# Designing a minibinder against a glutathione transferase

The target is glutathione transferase from Hyalella azteca.

Target sequence: MAEGIIGDAMRSIVVLCYNSDFETKKGDFIANIDNTLKKLSKLVGSNNYILGDKVMIVDFVLFETLERYVALVPTCLDSYANLQAFHKRIEDIPSIKKYRSSPEFTKIKDKFNGPMAKFGSGV

Starting binder: SLTLEQPKKINKFMRKLIRVYEKEGLKDVKEGYEIMSEKLREFLKEIGLSEEEIEEHLKYFRRYMQ

A model of the two together, with the target as the first chain:
Amino acid sequence: MAEGIIGDAMRSIVVLCYNSDFETKKGDFIANIDNTLKKLSKLVGSNNYILGDKVMIVDFVLFETLERYVALVPTCLDSYANLQAFHKRIEDIPSIKKYRSSPEFTKIKDKFNGPMAKFGSGV
Amino acid sequence: SLTLEQPKKINKFMRKLIRVYEKEGLKDVKEGYEIMSEKLREFLKEIGLSEEEIEEHLKYFRRYMQ
Repeated sequence: MAEGIIGDAMRSIVVLCYNSDFETKKGDFIANIDNTLKKLSKLVGSNNYILGDKVMIVDFVLFETLERYVALVPTCLDSYANLQAFHKRIEDIPSIKKYRSSPEFTKIKDKFNGPMAKFGSGV
Repeated sequence: SLTLEQPKKINKFMRKLIRVYEKEGLKDVKEGYEIMSEKLREFLKEIGLSEEEIEEHLKYFRRYMQ
């Protein structure tokens, strides 16, 4: 059983977002959200990126995962200053910032999941 | 190293990769990650990384995802 901390976080929120009982399951997910966020915070630690100073594609997977957690619970990172800093650091990469401020991205900001999702399909 | 000069492709890829999991991994977790790894390799080739760089990204992807 080789389960990565980032993969676990991603699976947990994707499973919730596509659950036919999303509204019923959401409360328990949110009640336990800090179990996941604490592990992600420990993984990042004092590093700029997961591997330190070198940005890797897995950092962008973490970024998109955190986007989903924040979409579900806007205040969930309030106690995790290093996760906030990590997220802002990715968000402020010039090419990322340019795209994410564009009309093309703004139109799809809330459509981060597919159309069959109960959450994040843009409806 | 990863190029950050293609903002649309990078952001689209970040979202697309997780959406591969939703399509395949909700049914079969192992297959979901295998397909995610395949799509990651294709994307990294498209943006011009060398085979050595691609394998490094895949190494850490497997470590933290699987």

Nothing here is tested at the bench: all structures and all effects on binding are computed predictions.

## Across the binder's three helices

Q: What is the verdict on R to S at position 15, in the binder's first helix?

A: Neutral, by prediction, so the starting design remains the template. R15 forms a salt bridge with target E64, hydrogen-bonds to the backbone of I108 and K109, and rests against F112. Serine keeps only a hydrogen bond to E64, suggesting that arginine's long reach is dispensable.

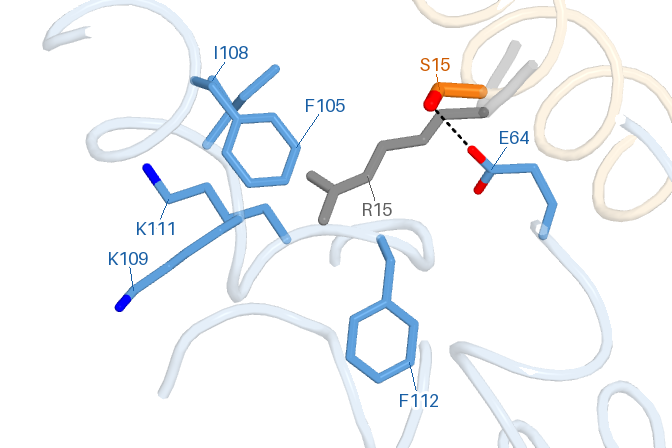
R to S at position 15 near target E64, I108, K109 and F112, with the old side chain gray, the new one orange and target residues blue. Here and below, any dashes link polar atoms that lie close in one sampled model; the text counts only contacts that most of the models share.

Q: Is H to L at position 57, in the third helix, expected to strengthen or weaken binding?

A: To weaken it greatly. Binder H57 lies against target M56 and I57 and hydrogen-bonds to the I57 backbone. Leucine's side chain cannot make that bond, which may be why the variant finds no reliable placement on the target.

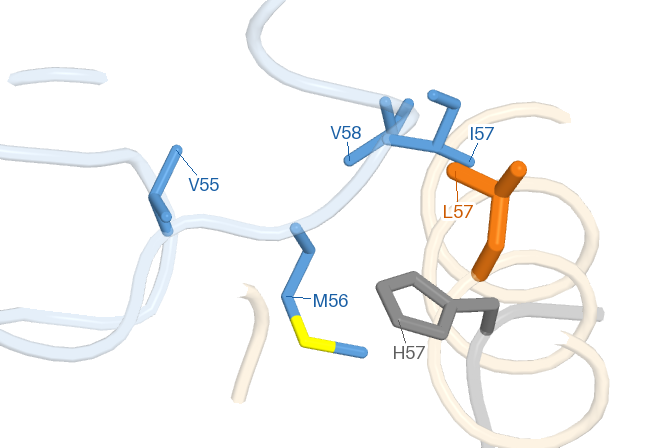
H to L at position 57 near target M56 and I57, with the variant overlaid on the earlier pose.

Q: Would F to R at position 43, in the second helix, be preferred over the template?

A: No, the template is predicted to bind far better. F43 only grazes target I57. With arginine the binder sits differently, and R43 meets target L43 and L51 and hydrogen-bonds to the backbone of K42, L43 and V44. These new bonds apparently do not make up for leaving the original arrangement.

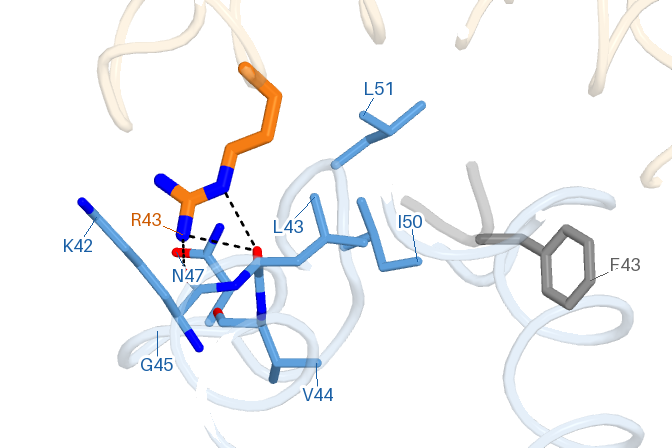
F to R at position 43 near target K42, L43, V44 and L51, with the old binder overlaid on the new pose.

## Along the third helix

Q: Does R to K at position 63 make a better binder?

A: No, predicted binding is about the same. R63 just brushes target G4, while K63 bonds to it backbone to backbone. The positive charge is conserved and the bond needs no particular side chain, which probably explains the tolerance.

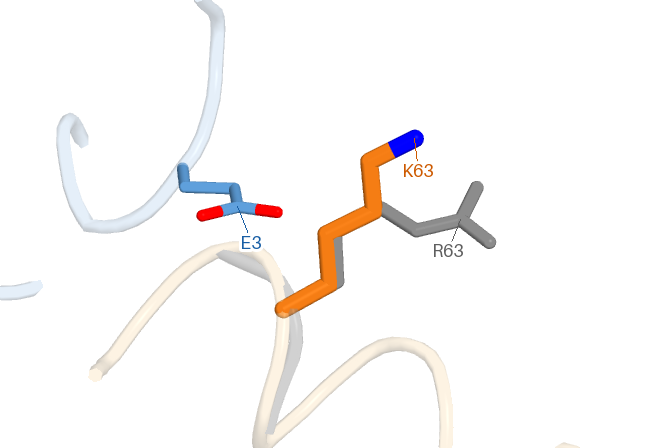
R to K at position 63, beside target E3.

Q: What is the verdict on Y to V at position 60?

A: Computed to be neutral. Both side chains cover target L51 and M56. Valine also reaches target V58, while binder Y64 loses its contact there. A small nonpolar side chain seems enough for this greasy patch.

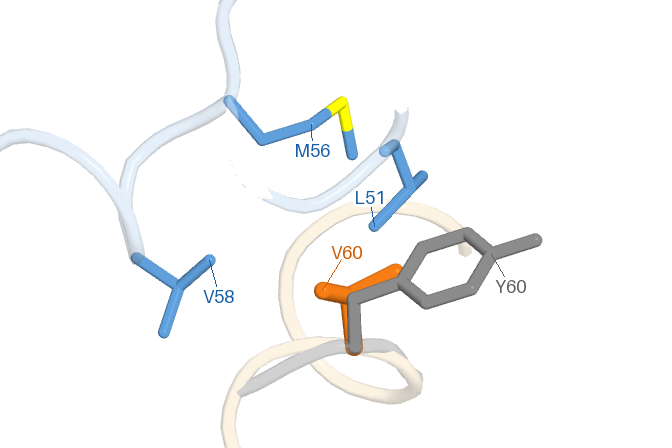
Y to V at position 60, with target L51, M56 and V58.

Q: With Y to L at position 64, is the modelled binder stronger or weaker?

A: Neither; it is roughly equivalent. Leucine preserves the backbone hydrogen bonds to target I5, I6 and G7 and the packing against I6, L43 and V58, trading I50 for A2. Main-chain pairing and nonpolar bulk appear to matter more than the ring.

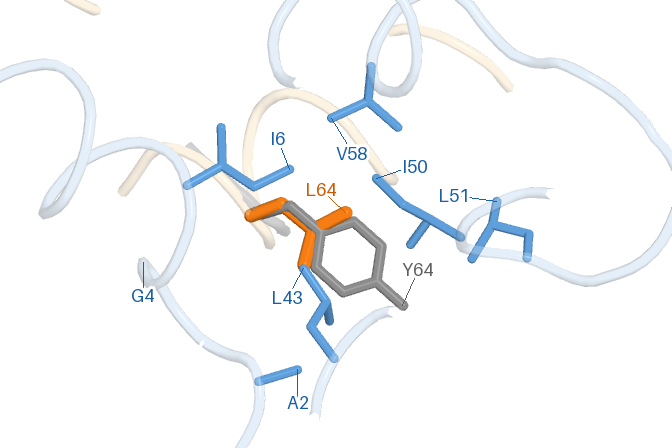
Y to L at position 64, among target A2, I6, L43, I50 and V58.

Q: Would E to A at position 56 be preferred over the template?

A: No; neither is predicted to bind better. Alanine gives up the salt bridge to target K54 and most of the contact with M56. Salt bridges open to water often contribute little, and this may be such a case.

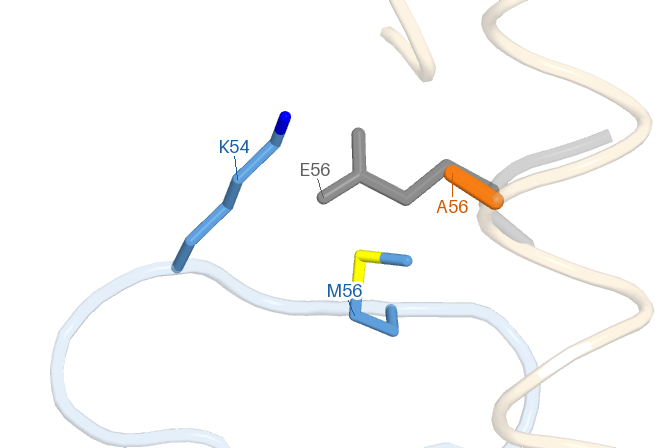
E to A at position 56, next to target K54 and M56.

## The rim and the hydrophobic centre

Q: Does R to F at position 19, in the first helix, improve the binder?

A: No, the prediction hardly moves. R19 rests on target N113 and G114, and phenylalanine adds contact with F112. This loop seems to accept a charged or an aromatic neighbour equally well.

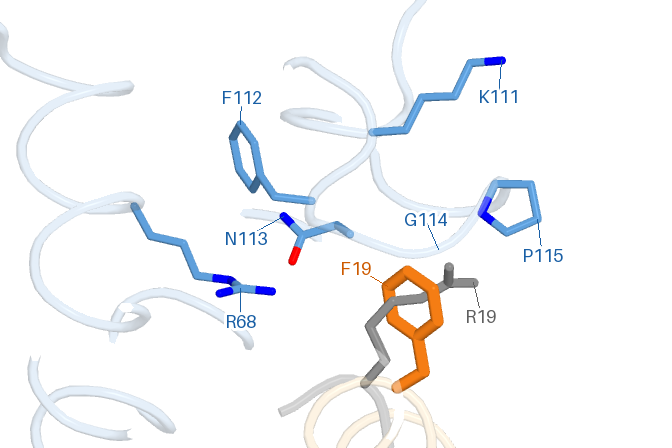
R to F at position 19, by target F112, N113 and G114.

Q: What is the verdict on L to D at position 40, in the second helix?

A: Severely detrimental, by prediction. L40 sits against target I57, whereas the aspartate variant has no dependable pose. Pressing a charge against a hydrocarbon side chain is probably costly, and leucine's packing is lost too.

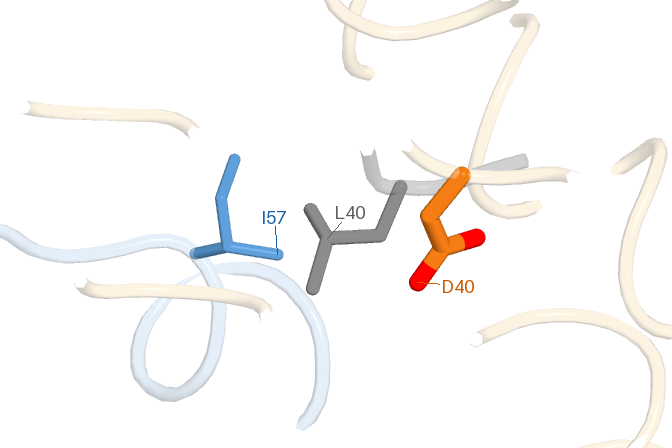
L to D at position 40, facing target I57.

Q: Is L to F at position 2, in the binder's opening loop, expected to strengthen or weaken binding?

A: To strengthen it, and this variant becomes the template. L2 touches target I57 and F60, while F2 touches only I57 in this round. A larger ring may suit the nonpolar surface, but the contacts do not explain the gain.

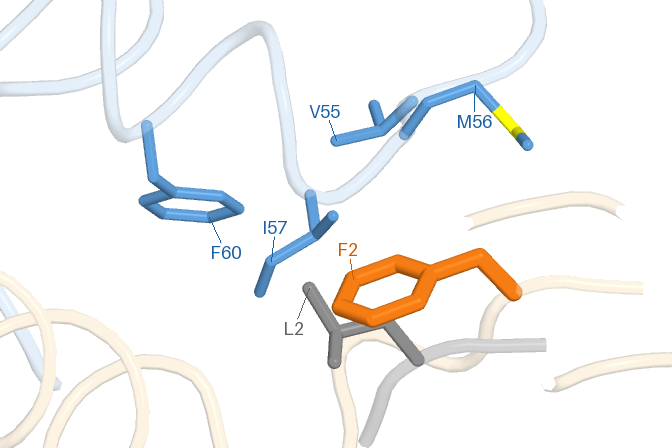
L to F at position 2, near target I57 and F60.

Q: Would L to G at position 40 be preferred over the new template?

A: No, the template's predicted binding is far better. Glycine has no lasting contact with the target, and although binder F61 now meets target I57, that does not compensate. Glycine can also destabilize a helix. Taken with aspartate, this suggests that position 40 needs nonpolar bulk, beyond merely being uncharged.

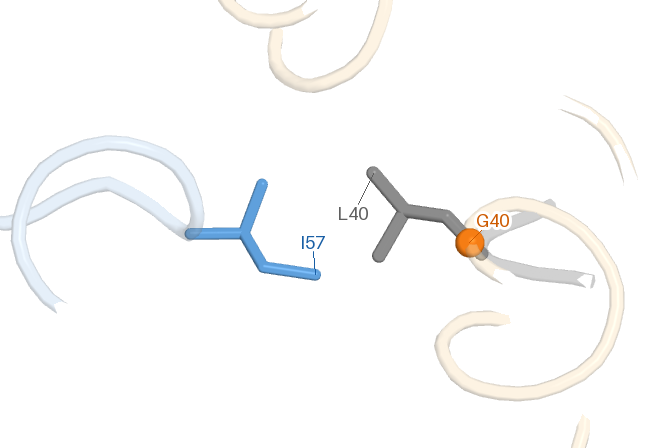
L to G at position 40, facing target I57.

Q: Does M to V at position 14, in the first helix, make a better binder?

A: No, it is computed to be much the same. Valine keeps methionine's contacts with target F60, V61 and E64 but misses I57, and binder F61 loses contact with target V61. The shorter side chain apparently covers enough of this patch.

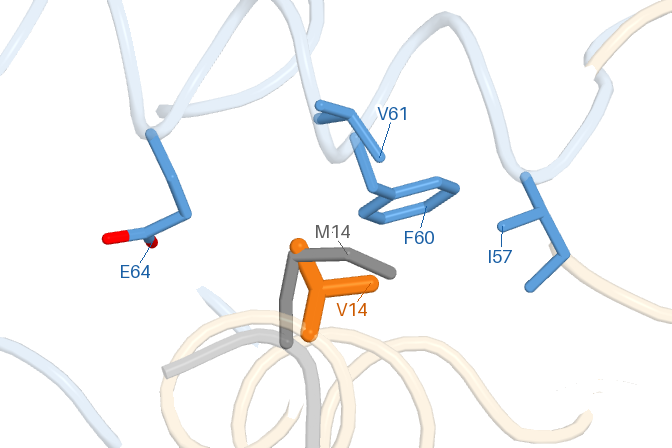
M to V at position 14, with target I57, F60, V61 and E64.

## The binder's amino-terminal end

Q: What is the verdict on L to E at position 4, in the opening loop?

A: Beneficial, by prediction, so E4 joins F2 in the template. L4 lies against target V55 and F60, while E4 instead hydrogen-bonds through its backbone to target S95. Binder K8 gains a backbone bond to S95 too, while binder M14 and R19 lose contact with target I57 and N113, respectively. Glutamate may help by letting the loop settle differently, but the starting design's L4 also bonds to S95, so that bond alone cannot explain the gain.

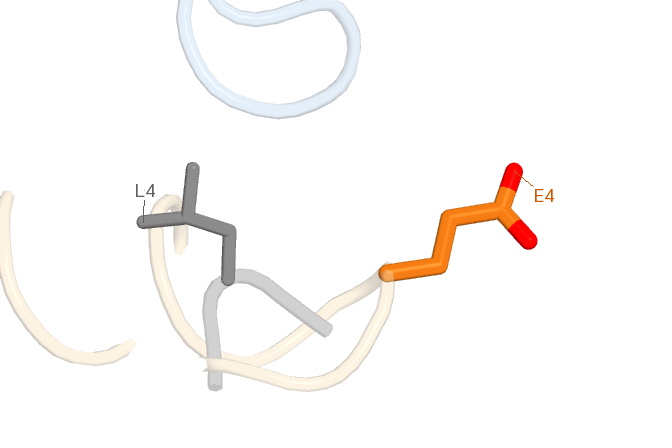
L to E at position 4, with the old binder overlaid on the new pose and no target residue near enough to draw.

Q: With P to A at position 7, in the first helix, is the modelled binder stronger or weaker?

A: Neither; it is about equal. Proline nestles against target F60, I93 and I96, which alanine only skims. Binder K8 loses its bond to target S95, but binder F2 gains contact with target I57, and E4 with P94. These shifts may offset one another.

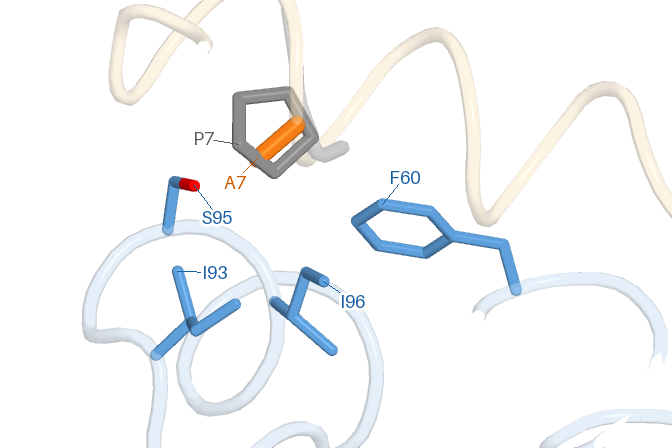
P to A at position 7, near target F60, I93, S95 and I96.

## Polar side chains in the third and first helices

Q: Would E to Q at position 56 be preferred over the template?

A: No; the two are predicted to bind alike. Glutamine loses the salt bridge to target K54 and makes only glancing contact with M56. As with alanine, the charge appears unnecessary.

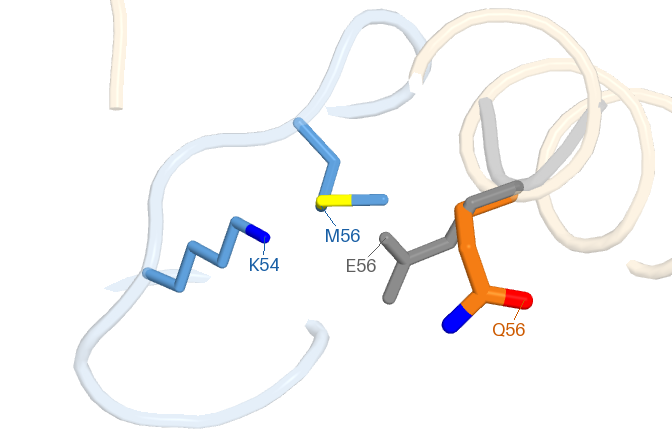
E to Q at position 56, next to target K54 and M56.

Q: Does H to I at position 57 improve the binder?

A: No, predicted binding is worse. Isoleucine still touches target I57 but loses M56 and the hydrogen bond to the I57 backbone. Binder Y33 also loses its bonds to target G7 and R11, and new contacts from binder F2 to target M56 and I57 do not make up the difference. Both nonpolar replacements fall short, suggesting that histidine's polar ring helps hold the binder in register.

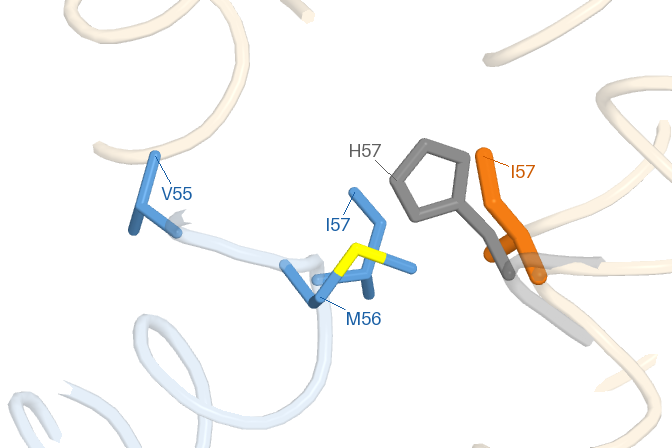
H to I at position 57, against target V55, M56 and I57.

Q: What is the verdict on E to Q at position 22, in the first helix?

A: Neutral in the prediction. Glutamine stays against target Y18 but drops glutamate's hydrogen bond to it, so that bond seems to add little.

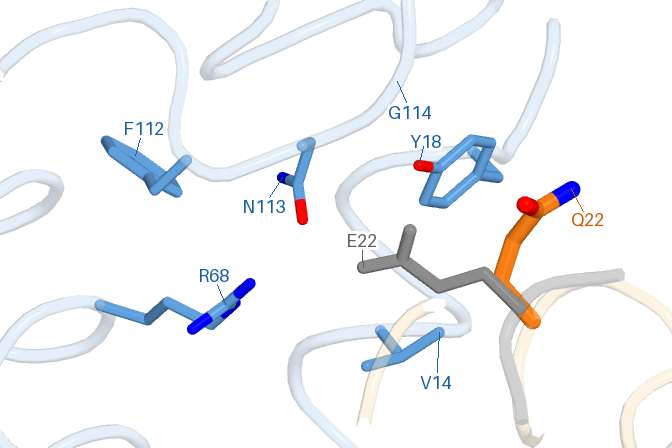
E to Q at position 22, near target V14, Y18 and R68.

## The whole interface

The best design carries L to F at position 2 and L to E at position 4. It is predicted to bind far better than the starting design, with a confidently modelled interface in which F2 occupies the spot on target V55 and F60 that L4 held in the previous template.

Final binder: SFTEEQPKKINKFMRKLIRVYEKEGLKDVKEGYEIMSEKLREFLKEIGLSEEEIEEHLKYFRRYMQ

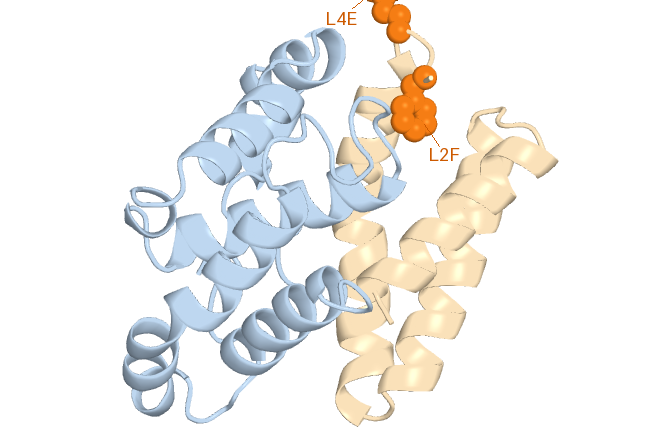
The final complex, with the target pale blue, the binder pale orange and the changed side chains as orange spheres.

The predictions favor close cover of the target's hydrophobic surface around M56, I57 and F60. On the binder, that means nonpolar bulk such as leucine at position 40, histidine at 57 to bond with the target backbone, and phenylalanine at 2 alongside glutamate at 4. Positions 14, 60 and 64 also pack against the target but accept smaller nonpolar side chains, and the charges at 15, 19, 22 and 56 appear individually optional. The replacements to avoid are aspartate or glycine at 40, leucine or isoleucine at 57, and arginine in place of phenylalanine at 43.